# Nanobody substitutions against a DUF3024 family protein

The target is a DUF3024 family protein from Actinomycetota, or possibly one domain of it.

Target sequence: MQVERRIDLDNLDLDQAALLVDQRRRRWSAAGITVARITWMDAHDGWPRPLYENRRLVRRPMSLGLELDGTGGSAWIVLYAGGWADVDLMVGDADPVAEYVEPATVAEFGPLLDRVSDRL

Starting nanobody, numbered sequentially along the chain: QVQLQESGGGLVQPGGSLRLSCAASGFTIGDYFMSWVRQAPGEGREWVSSISARSGKTFYAKSVKGRFTIARDNVKNTLYLLMDSLKSDDTAVYYCAKSQGFKPSELDSWGQGTQVTVSS

Modelled complex:
């Protein structure tokens, strides 16, 4: 059973975080990495919160989710407005890996994206 | 009212084959990361195989790679595990599991399991 975290929706601007993803699409594509899915959760929804792929359906984004598919594996990143991210990796024949990180600013999400994508 | 129902287990000789099925209801199977896990008597749960949301990328544990195939039928809303070249070490209860969302971690639902017994 997972305990739902209290989220400061004003900490990280997830629309700016999505721009960092868009800025990387061409370089990722040239390296064989595709953005398989981008998702949003809306803070106005009750539990269980649906995943939206259309940002326009979301009034107050609470998370930005990303699936990256590369030649060596796949990664899933969920950035929460409150200032943390969950990262899941499936690379090669290794067991699945889950990591927790706390980007202090939206700008720190960029290096996180780079570090994760380098493993693919 | 998410429900997962595994079937297709049974008693089989070493070297034999089985197809496990997992019928899903209450959600669209292709929107979620889906997994097979197994549990032998007196042991913890062991991850076996997974298939990613939408793109359908497949992942296998070392112990089953080359012998097992995970497959998804989005029309029937059913997950499969095709097991070939079965060994006594494959004896376990096999569970189909749904993640909370599109990523591997945070499993939130699984069925009652189906028994696979490989005996000489």
């Amino acid at each position: 059973m997972q305990v739902e975290r209290r989220i400061d929706l004003d900490n990280l601007d997830l629309d700016q975080a999505a721009l960092l993803v868009d800025q990387r699409r061409r370089r990722w594509s040239a390296a064989g990495i595709t953005v398989a899915r981008i998702t949003w959760m809306d803070a106005h929804d009750g539990w269980p919160r649906p995943l939206y792929e259309n940002r326009r359906l979301v009034r107050r984004p609470m998370s930005l989710g990303l699936e990256l598919d590369g030649t060596g594996g796949s990664a899933w990143i969920v950035l929460y407005a409150g200032g943390w991210a969950d990262v899941d990796l499936m690379v090669g024949d290794a067991d699945p890996v889950a990591e927790y990180v706390e980007p202090a600013t939206v700008a720190e999400f960029g290096p996180l994206l780079d570090r994760v994508s380098d493993r693919l | 009212q998410v429900q997962l129902q595994e079937s297709g287990g049974g008693l089989v000789q070493p070297g034999g084959s089985l197809r496990l099925s997992c019928a899903a209801s209450g959600f669209t199977i292709g929107d979620y990361f889906m997994s097979w896990v197994r549990q032998a008597p007196g042991e913890g749960r062991e991850w076996v195989s997974s298939i990613s949301a939408r793109s359908g990328k497949t992942f296998y544990a070392k112990s089953v790679k080359g012998r097992f195939t995970i497959a998804r039928d989005n029309v029937k809303n059913t997950l499969y595990l095709l097991m070939d070249s079965l060994k006594s070490d494959d004896t376990a209860v096999y569970y189909c599991a749904k993640s909370q969302g599109f990523k591997p971690s945070e499993l939130d639902s699984w069925g009652q399991g189906t028994q696979v017994t490989v005996s000489s």

Every structure and binding outcome here comes from computation, not from experiment.

## Trial 1: Phe33Tyr + Phe59Val

The binder's Phe33, in CDR1, and Phe59, in CDR2, both rest on target Trp76 and Met90, and Phe59 also reaches target Ser74. Assuming the binder acquires both substitutions, the complex is predicted to be far less stable than with the starting design.

No reliable pose emerges. An added hydroxyl or a lost ring could each spoil this hydrophobic patch, and the trial cannot separate them.

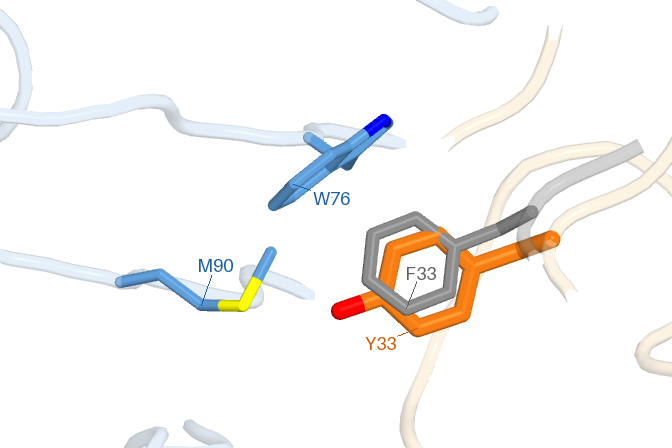
Phe33Tyr beside target Trp76 and Met90, with the old side chain gray, the new one orange and target residues blue. Each close-up shows one of several predicted models, with close polar atoms joined by dashes; some don't hold up in repeat predictions, and the text doesn't count them.

## Trial 2: Ser52Thr

The binder's Ser52, in CDR2, only grazes target Glu67 and Trp76. With threonine in place, predicted binding stays about level, and the starting design is kept.

Thr52 lies against target Trp76, while binder Phe59 loses its contact with target Ser74. The gain and the loss may simply cancel.

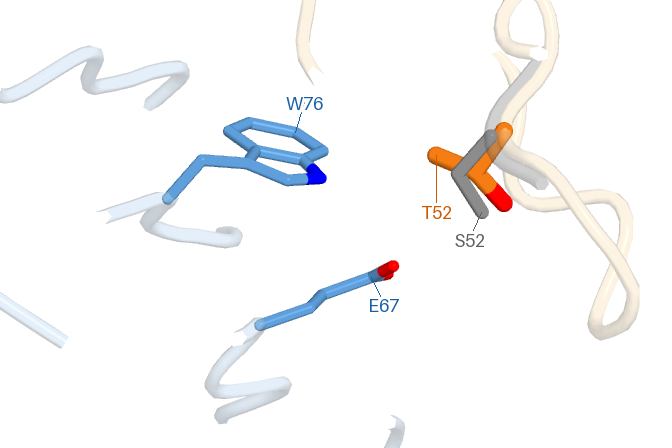
Ser52Thr near target Glu67 and Trp76.

## Trial 3: Ala53Ser + Phe102Glu

In CDR2, Ala53 brushes target Arg37 and Glu67. In CDR3, Phe102 covers target Gly65, Leu66, Glu67, Trp76 and Val78, with a backbone hydrogen bond to Trp76. Introducing the pair decreases predicted affinity, so neither is retained.

The variant cannot be placed with confidence. I suspect the glutamate, which brings a negative charge to a partly hydrophobic surface beside target Glu67, but the serine may contribute.

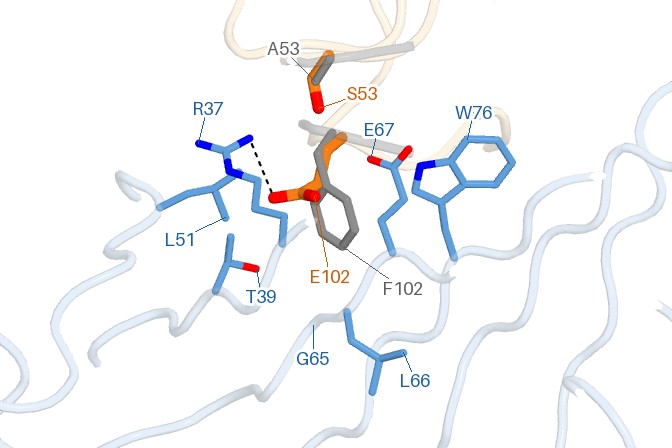
Phe102Glu and Ala53Ser among target Arg37, Gly65, Leu66, Glu67 and Trp76.

## Trial 4: Phe102Leu

Here binder Phe102 changes alone, trading the ring that spans target Gly65 to Glu67, Trp76 and Val78 for a branched aliphatic chain. With leucine there, the complex is expected to be more stable, and this becomes the best design so far.

Leu102 contacts target Arg37, Gly65, Leu66 and Trp76, without the backbone hydrogen bond. Next door, binder Lys103 leaves target Trp76 and settles against target Asp86. A smaller hydrophobe probably fits better and may let the loop adjust.

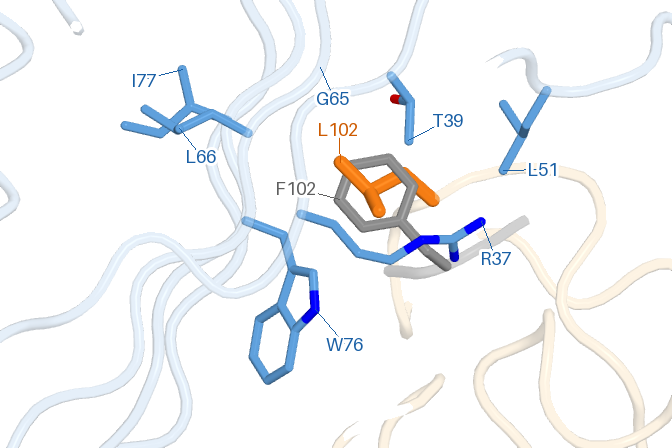
Phe102Leu with target Arg37, Gly65, Leu66 and Trp76.

## Trial 5: Lys103Tyr

The binder's Lys103, in CDR3, lies along target Val78 and forms a salt bridge with target Asp86. With tyrosine in place, computed binding falls steeply relative to the Phe102Leu design, so lysine stays.

There is no dependable structure to inspect. The likely cost is the salt bridge, together with forcing a rigid ring into space occupied by a slender, flexible chain.

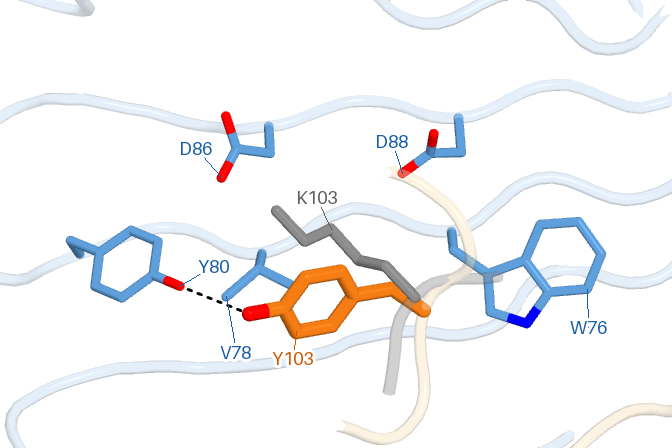
Lys103Tyr near target Val78, Tyr80 and Asp86.

## Trial 6: Ala53Glu

In the best design so far, the methyl of binder Ala53 sits against target Arg37. Introducing glutamate greatly decreases predicted affinity, and alanine is kept.

One might expect pairing with the arginine, but no convincing pose appears. Target Glu67 is also nearby, so charge repulsion, extra bulk or both could outweigh that attraction.

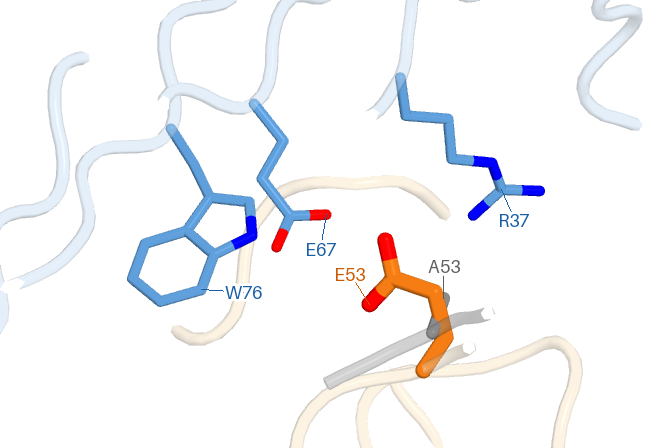
Ala53Glu with target Arg37, Glu67 and Trp76.

## Trial 7: Lys103Tyr + Pro104His

These are neighbors in CDR3: Lys103 meets target Val78 and Asp86, and Pro104 nestles against target Trp76, Asp88 and Met90. If the binder takes both substitutions, the modelled complex is much less stable, and both are dropped.

The binding geometry is uncertain. Tyrosine alone already carries a large penalty, so this says little about histidine.

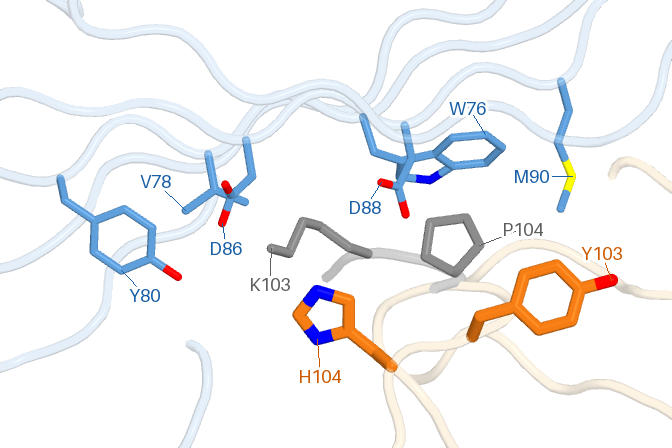
Lys103Tyr and Pro104His laid onto the earlier design's pose, near target Trp76, Val78, Asp86 and Asp88.

## Trial 8: Arg54Tyr + Asp108Ile

Arg54, in CDR2, forms a salt bridge with target Glu53 and leans on target Arg37 despite their like charges. Asp108, in CDR3, has no consistent target contact. With both replaced, predicted binding falls sharply, and the pair is set aside.

No trustworthy pose results. Losing the salt bridge may cost more than relieving the repulsion gains, although isoleucine could also disturb CDR3 from within.

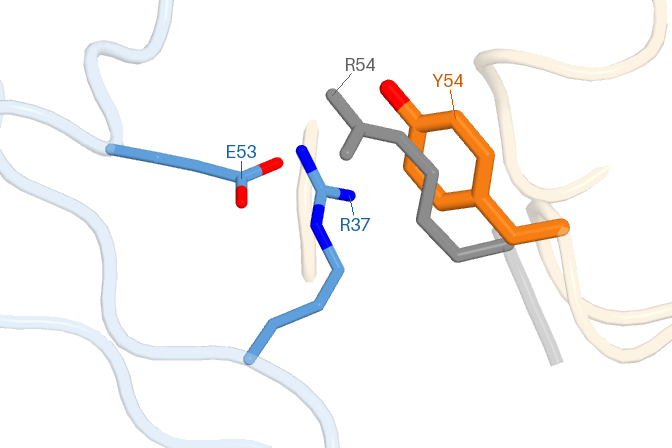
Arg54Tyr beside target Arg37 and Glu53.

## Trial 9: Ser50Asp + Ser105Val

Ser50, in CDR2, just reaches target Met90, while Ser105, in CDR3, hydrogen-bonds to target Asp88 through both backbone and side chain. Introducing these substitutions greatly lowers expected affinity, so both serines remain.

The complex is too uncertain to read. Valine lacks the hydroxyl that serves target Asp88, and aspartate puts a charge near a methionine; either could be responsible.

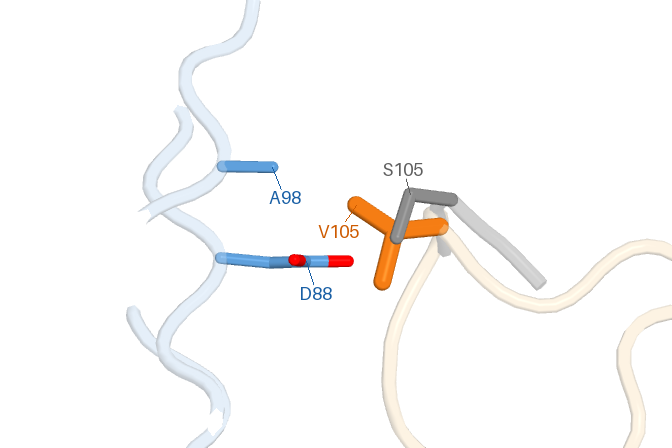
Ser105Val laid onto the earlier design's pose, with target Asp88 and Ala98.

## Trial 10: Asp31Leu + Ser55Thr

Asp31, in CDR1, makes a backbone hydrogen bond to target Arg37, and Ser55, in CDR2, hydrogen-bonds to target Asp69. Assuming the binder acquires both changes, the complex is predicted to be less stable, leaving Phe102Leu the best design so far.

Each new residue only skims its former partner. The lost hydrogen bonds plausibly explain the decline, though I cannot apportion it between them.

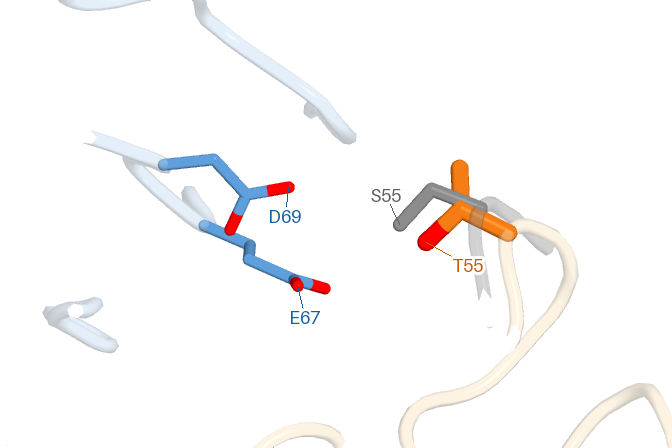
Ser55Thr near target Glu67 and Asp69.

## Trial 11: Lys57Arg + Gly101Pro

Lys57, in CDR2, lies against target Asp69 and hydrogen-bonds to target Ser74 and the backbones of target Gly70 and Gly73. Gly101, in CDR3, scarcely meets target Leu51. With both substitutions in place, predicted binding rises, and they join Phe102Leu in the best design so far.

Arg57 keeps the lysine's contacts and adds a salt bridge to target Asp69. Pro101 presses against target Leu51 and may stiffen the loop. Packing also shifts around binder Phe33, Trp47, Arg54 and Phe59. Both substitutions look useful, but neither is tested alone.

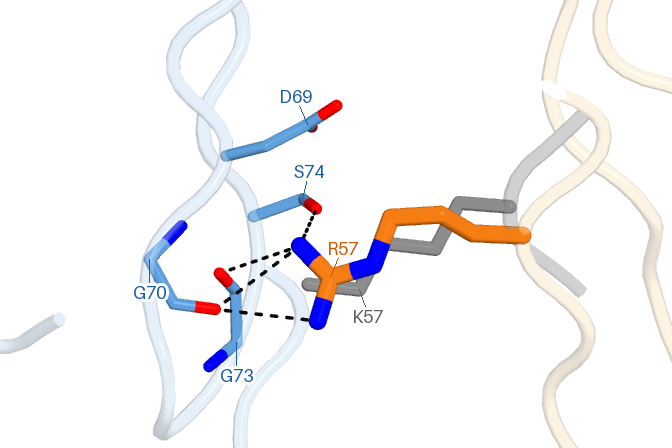
Lys57Arg with target Asp69, Gly70, Gly73 and Ser74.

## Trial 12: Pro101Val + Lys103Arg

Binder Pro101 touches target Leu51, and binder Lys103 now hydrogen-bonds to target Tyr80 while pairing with target Asp86. Introducing valine and arginine sharply decreases computed affinity, and neither is carried forward.

The variant finds no well-defined pose. Keeping hydrophobicity and charge is apparently insufficient: the loop may need proline's constraint, or the broad guanidinium may fit poorly where lysine's amine sits.

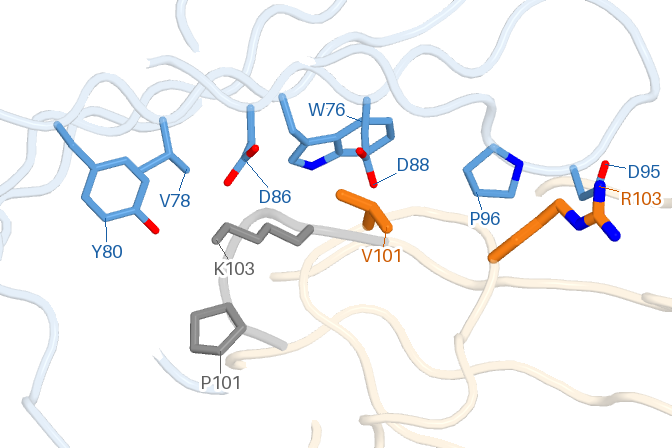
Lys103Arg and Pro101Val laid onto the earlier design's pose, near target Val78, Tyr80, Asp86 and Asp88.

## Trial 13: Ser52Thr + Ser55Thr

Both CDR2 serines now make only glancing contact, Ser52 with target Glu67 and Ser55 with target Asp69. Once the binder carries both threonines, the complex is expected to be more stable, making this the best design so far.

Thr52 rests on target Trp76, whereas Thr55 still only grazes target Asp69. Among other shifts, binder Trp47 regains target Pro96 and binder Phe59 reaches target Gly73. The tryptophan contact may help, but Ser52Thr alone is about neutral in the starting design, so the gain may depend on Thr55 or on the substitutions adopted since.

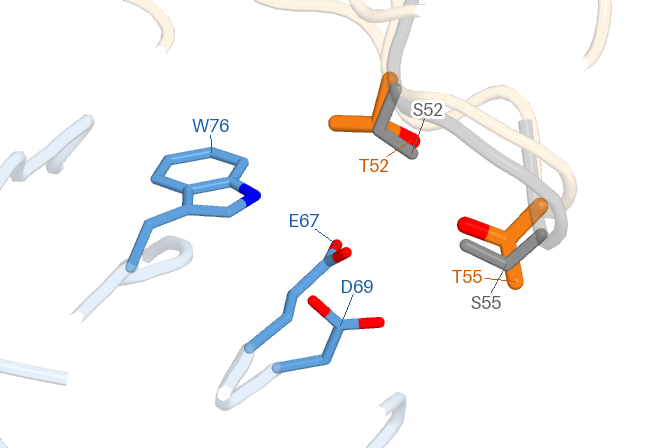
Ser52Thr and Ser55Thr with target Glu67, Asp69 and Trp76.

## Trial 14: Thr52Val + Arg54Lys

Binder Thr52 contacts target Trp76, and binder Arg54 lies against target Arg37 while bridging to target Glu53. With valine and lysine in place, modelled binding falls a long way, and both are rejected.

Val52 still meets the tryptophan. Lys54 keeps the salt bridge but stops packing against target Arg37 while remaining near its charge, and binder Arg57 loses its packing on target Asp69. These modest changes do not fully explain so large a drop; the missing hydroxyl or guanidinium could matter.

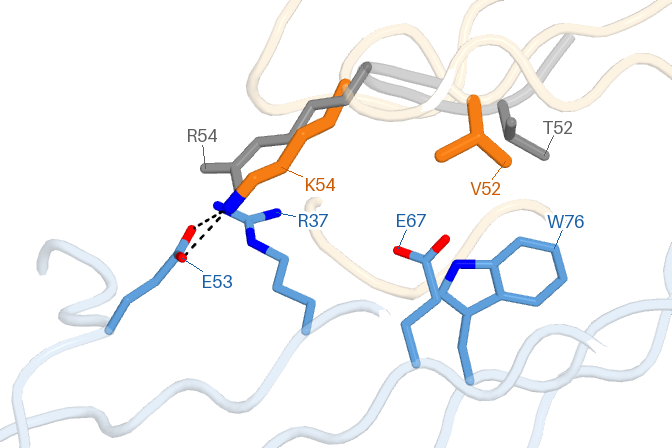
Arg54Lys and Thr52Val near target Arg37, Glu53, Glu67 and Trp76.

## Trial 15: Leu102Phe

Binder Leu102, now against target Arg37, Thr39 and Leu66, reverts to the original residue. Reintroducing phenylalanine greatly decreases predicted affinity, so leucine stays.

The ring keeps those partners and adds target Leu51, Gly65, Glu67, Trp76 and Val78. However, binder Pro101 loses target Leu51, and framework Lys65 no longer packs against target Asp93. The larger side chain probably displaces other parts of the binder: touching more surface need not mean fitting better.

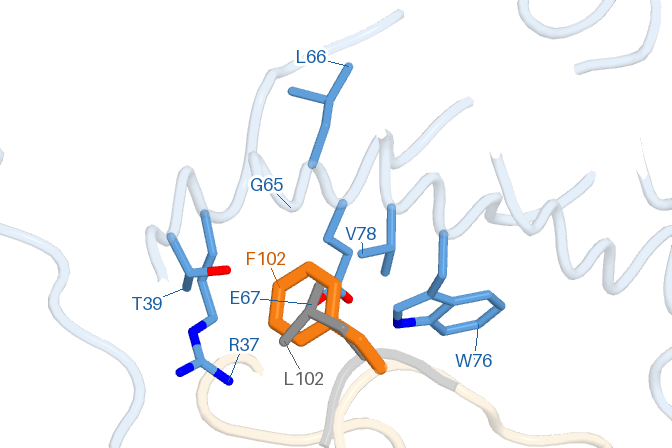
Leu102Phe among target Arg37, Thr39, Leu66, Trp76 and Val78.

## Trial 16: Pro104Ala

The ring of binder Pro104 sits against target Trp76 and Asp88. Assuming alanine replaces it, the complex is predicted to be far less stable, and proline is retained.

Ala104 touches target Trp76 and Pro96 and makes a backbone hydrogen bond to target Asp88. Over in CDR2, though, Arg57 loses its salt bridge to target Asp69. I infer that proline holds CDR3 in a shape that helps seat the whole binder.

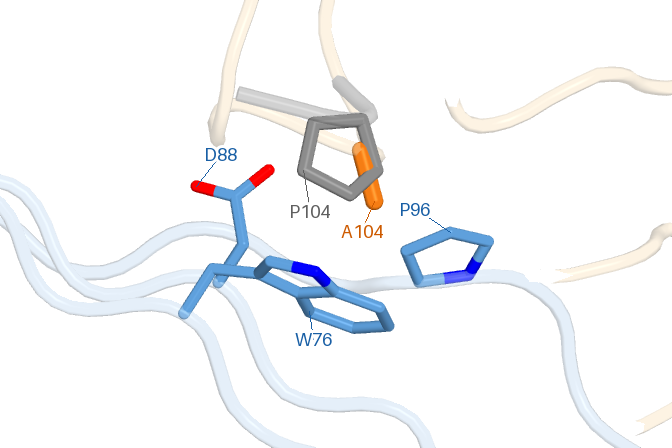
Pro104Ala with target Trp76, Asp88 and Pro96.

## Trial 17: Pro104His

The same binder proline, lying on target Trp76 and Asp88, now gives way to a larger, polar ring. With histidine in place, expected binding falls heavily, and the best design so far is unchanged.

No credible pose is available. Since both a smaller and a larger residue fare badly, proline's particular shape and backbone restraint seem the likeliest requirement.

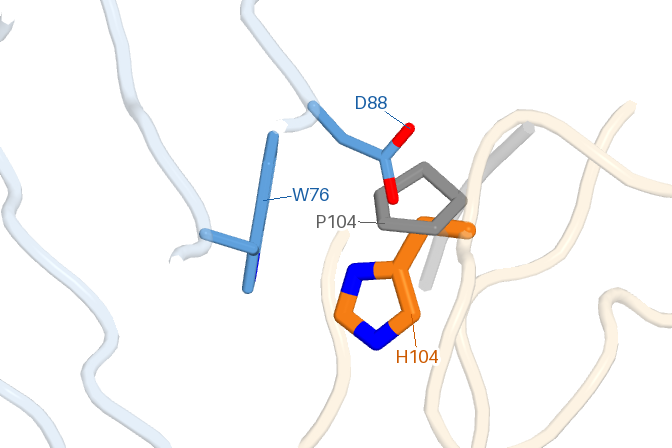
Pro104His beside target Trp76 and Asp88.

## Trial 18: Arg57Ser + Ser105Gln

Binder Arg57 pairs with target Asp69 and hydrogen-bonds to target Gly70, Gly73 and Ser74, while binder Ser105 holds target Asp88. Introducing serine and glutamine greatly reduces computed affinity, and neither is kept.

Ser57 only brushes target Asp69 and Ser74, although binder Thr55 picks up a hydrogen bond to that aspartate. Gln105 still bonds to target Asp88 and reaches target Pro96 and the Val97 backbone, but its own backbone bond to Asp88 is gone. Losing the arginine's network is a plausible cause, though glutamine may share the blame.

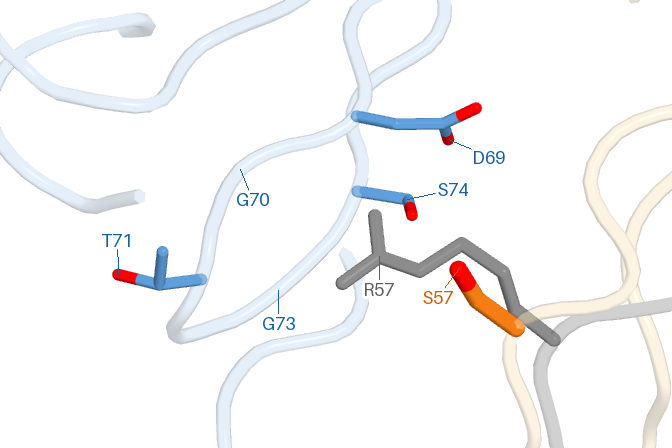
Arg57Ser near target Asp69, Gly70, Gly73 and Ser74.

## Ser52Thr + Ser55Thr + Lys57Arg + Gly101Pro + Phe102Leu

The overall best is the design from trial 13. It is predicted to bind far better than the starting nanobody, and its interface is modelled with confidence.

Final sequence: QVQLQESGGGLVQPGGSLRLSCAASGFTIGDYFMSWVRQAPGEGREWVSSITARTGRTFYAKSVKGRFTIARDNVKNTLYLLMDSLKSDDTAVYYCAKSQPLKPSELDSWGQGTQVTVSS

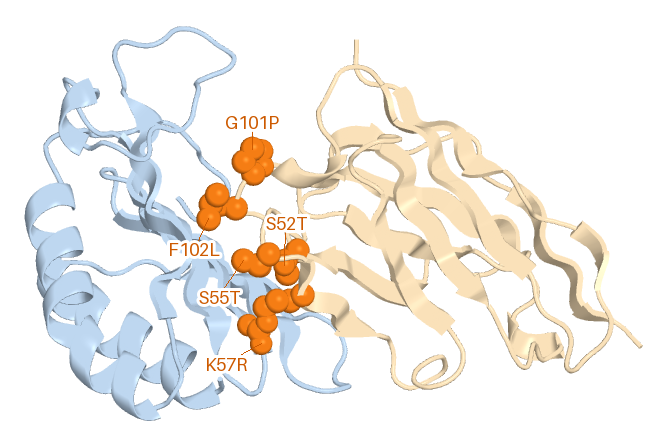
The final complex, with the target pale blue, the binder pale orange and side chains that differ from the start as orange spheres.

## What this target wants from a binder

The predictions favor hydrophobic cover over target Trp76 and Met90, supplied by binder Phe33, Trp47, Thr52, Phe59 and Pro104. Around that patch, they favor positive side chains facing the target's acids: binder Arg54 to target Glu53, Arg57 to target Asp69, Lys65 to target Asp93 and Lys103 to target Asp86.

The clearest predicted preferences come from single substitutions in the binder: leucine over phenylalanine at 102, lysine over tyrosine at 103, proline over alanine or histidine at 104, and small, neutral alanine over glutamate at 53. Support rests on paired changes for a long hydrogen-bonding arginine at 57, proline at 101 against target Leu51, threonines at 52 and 55, and a serine hydroxyl at 105 facing target Asp88.

The predictions argue against new acidic residues near target Glu67 or the hydrophobic patch, aromatic bulk at binder positions 102 to 104, and replacing the CDR3 prolines. Even swaps that preserve charge deserve caution at binder positions 54 and 103, where both appear in pairs predicted to bind far more weakly.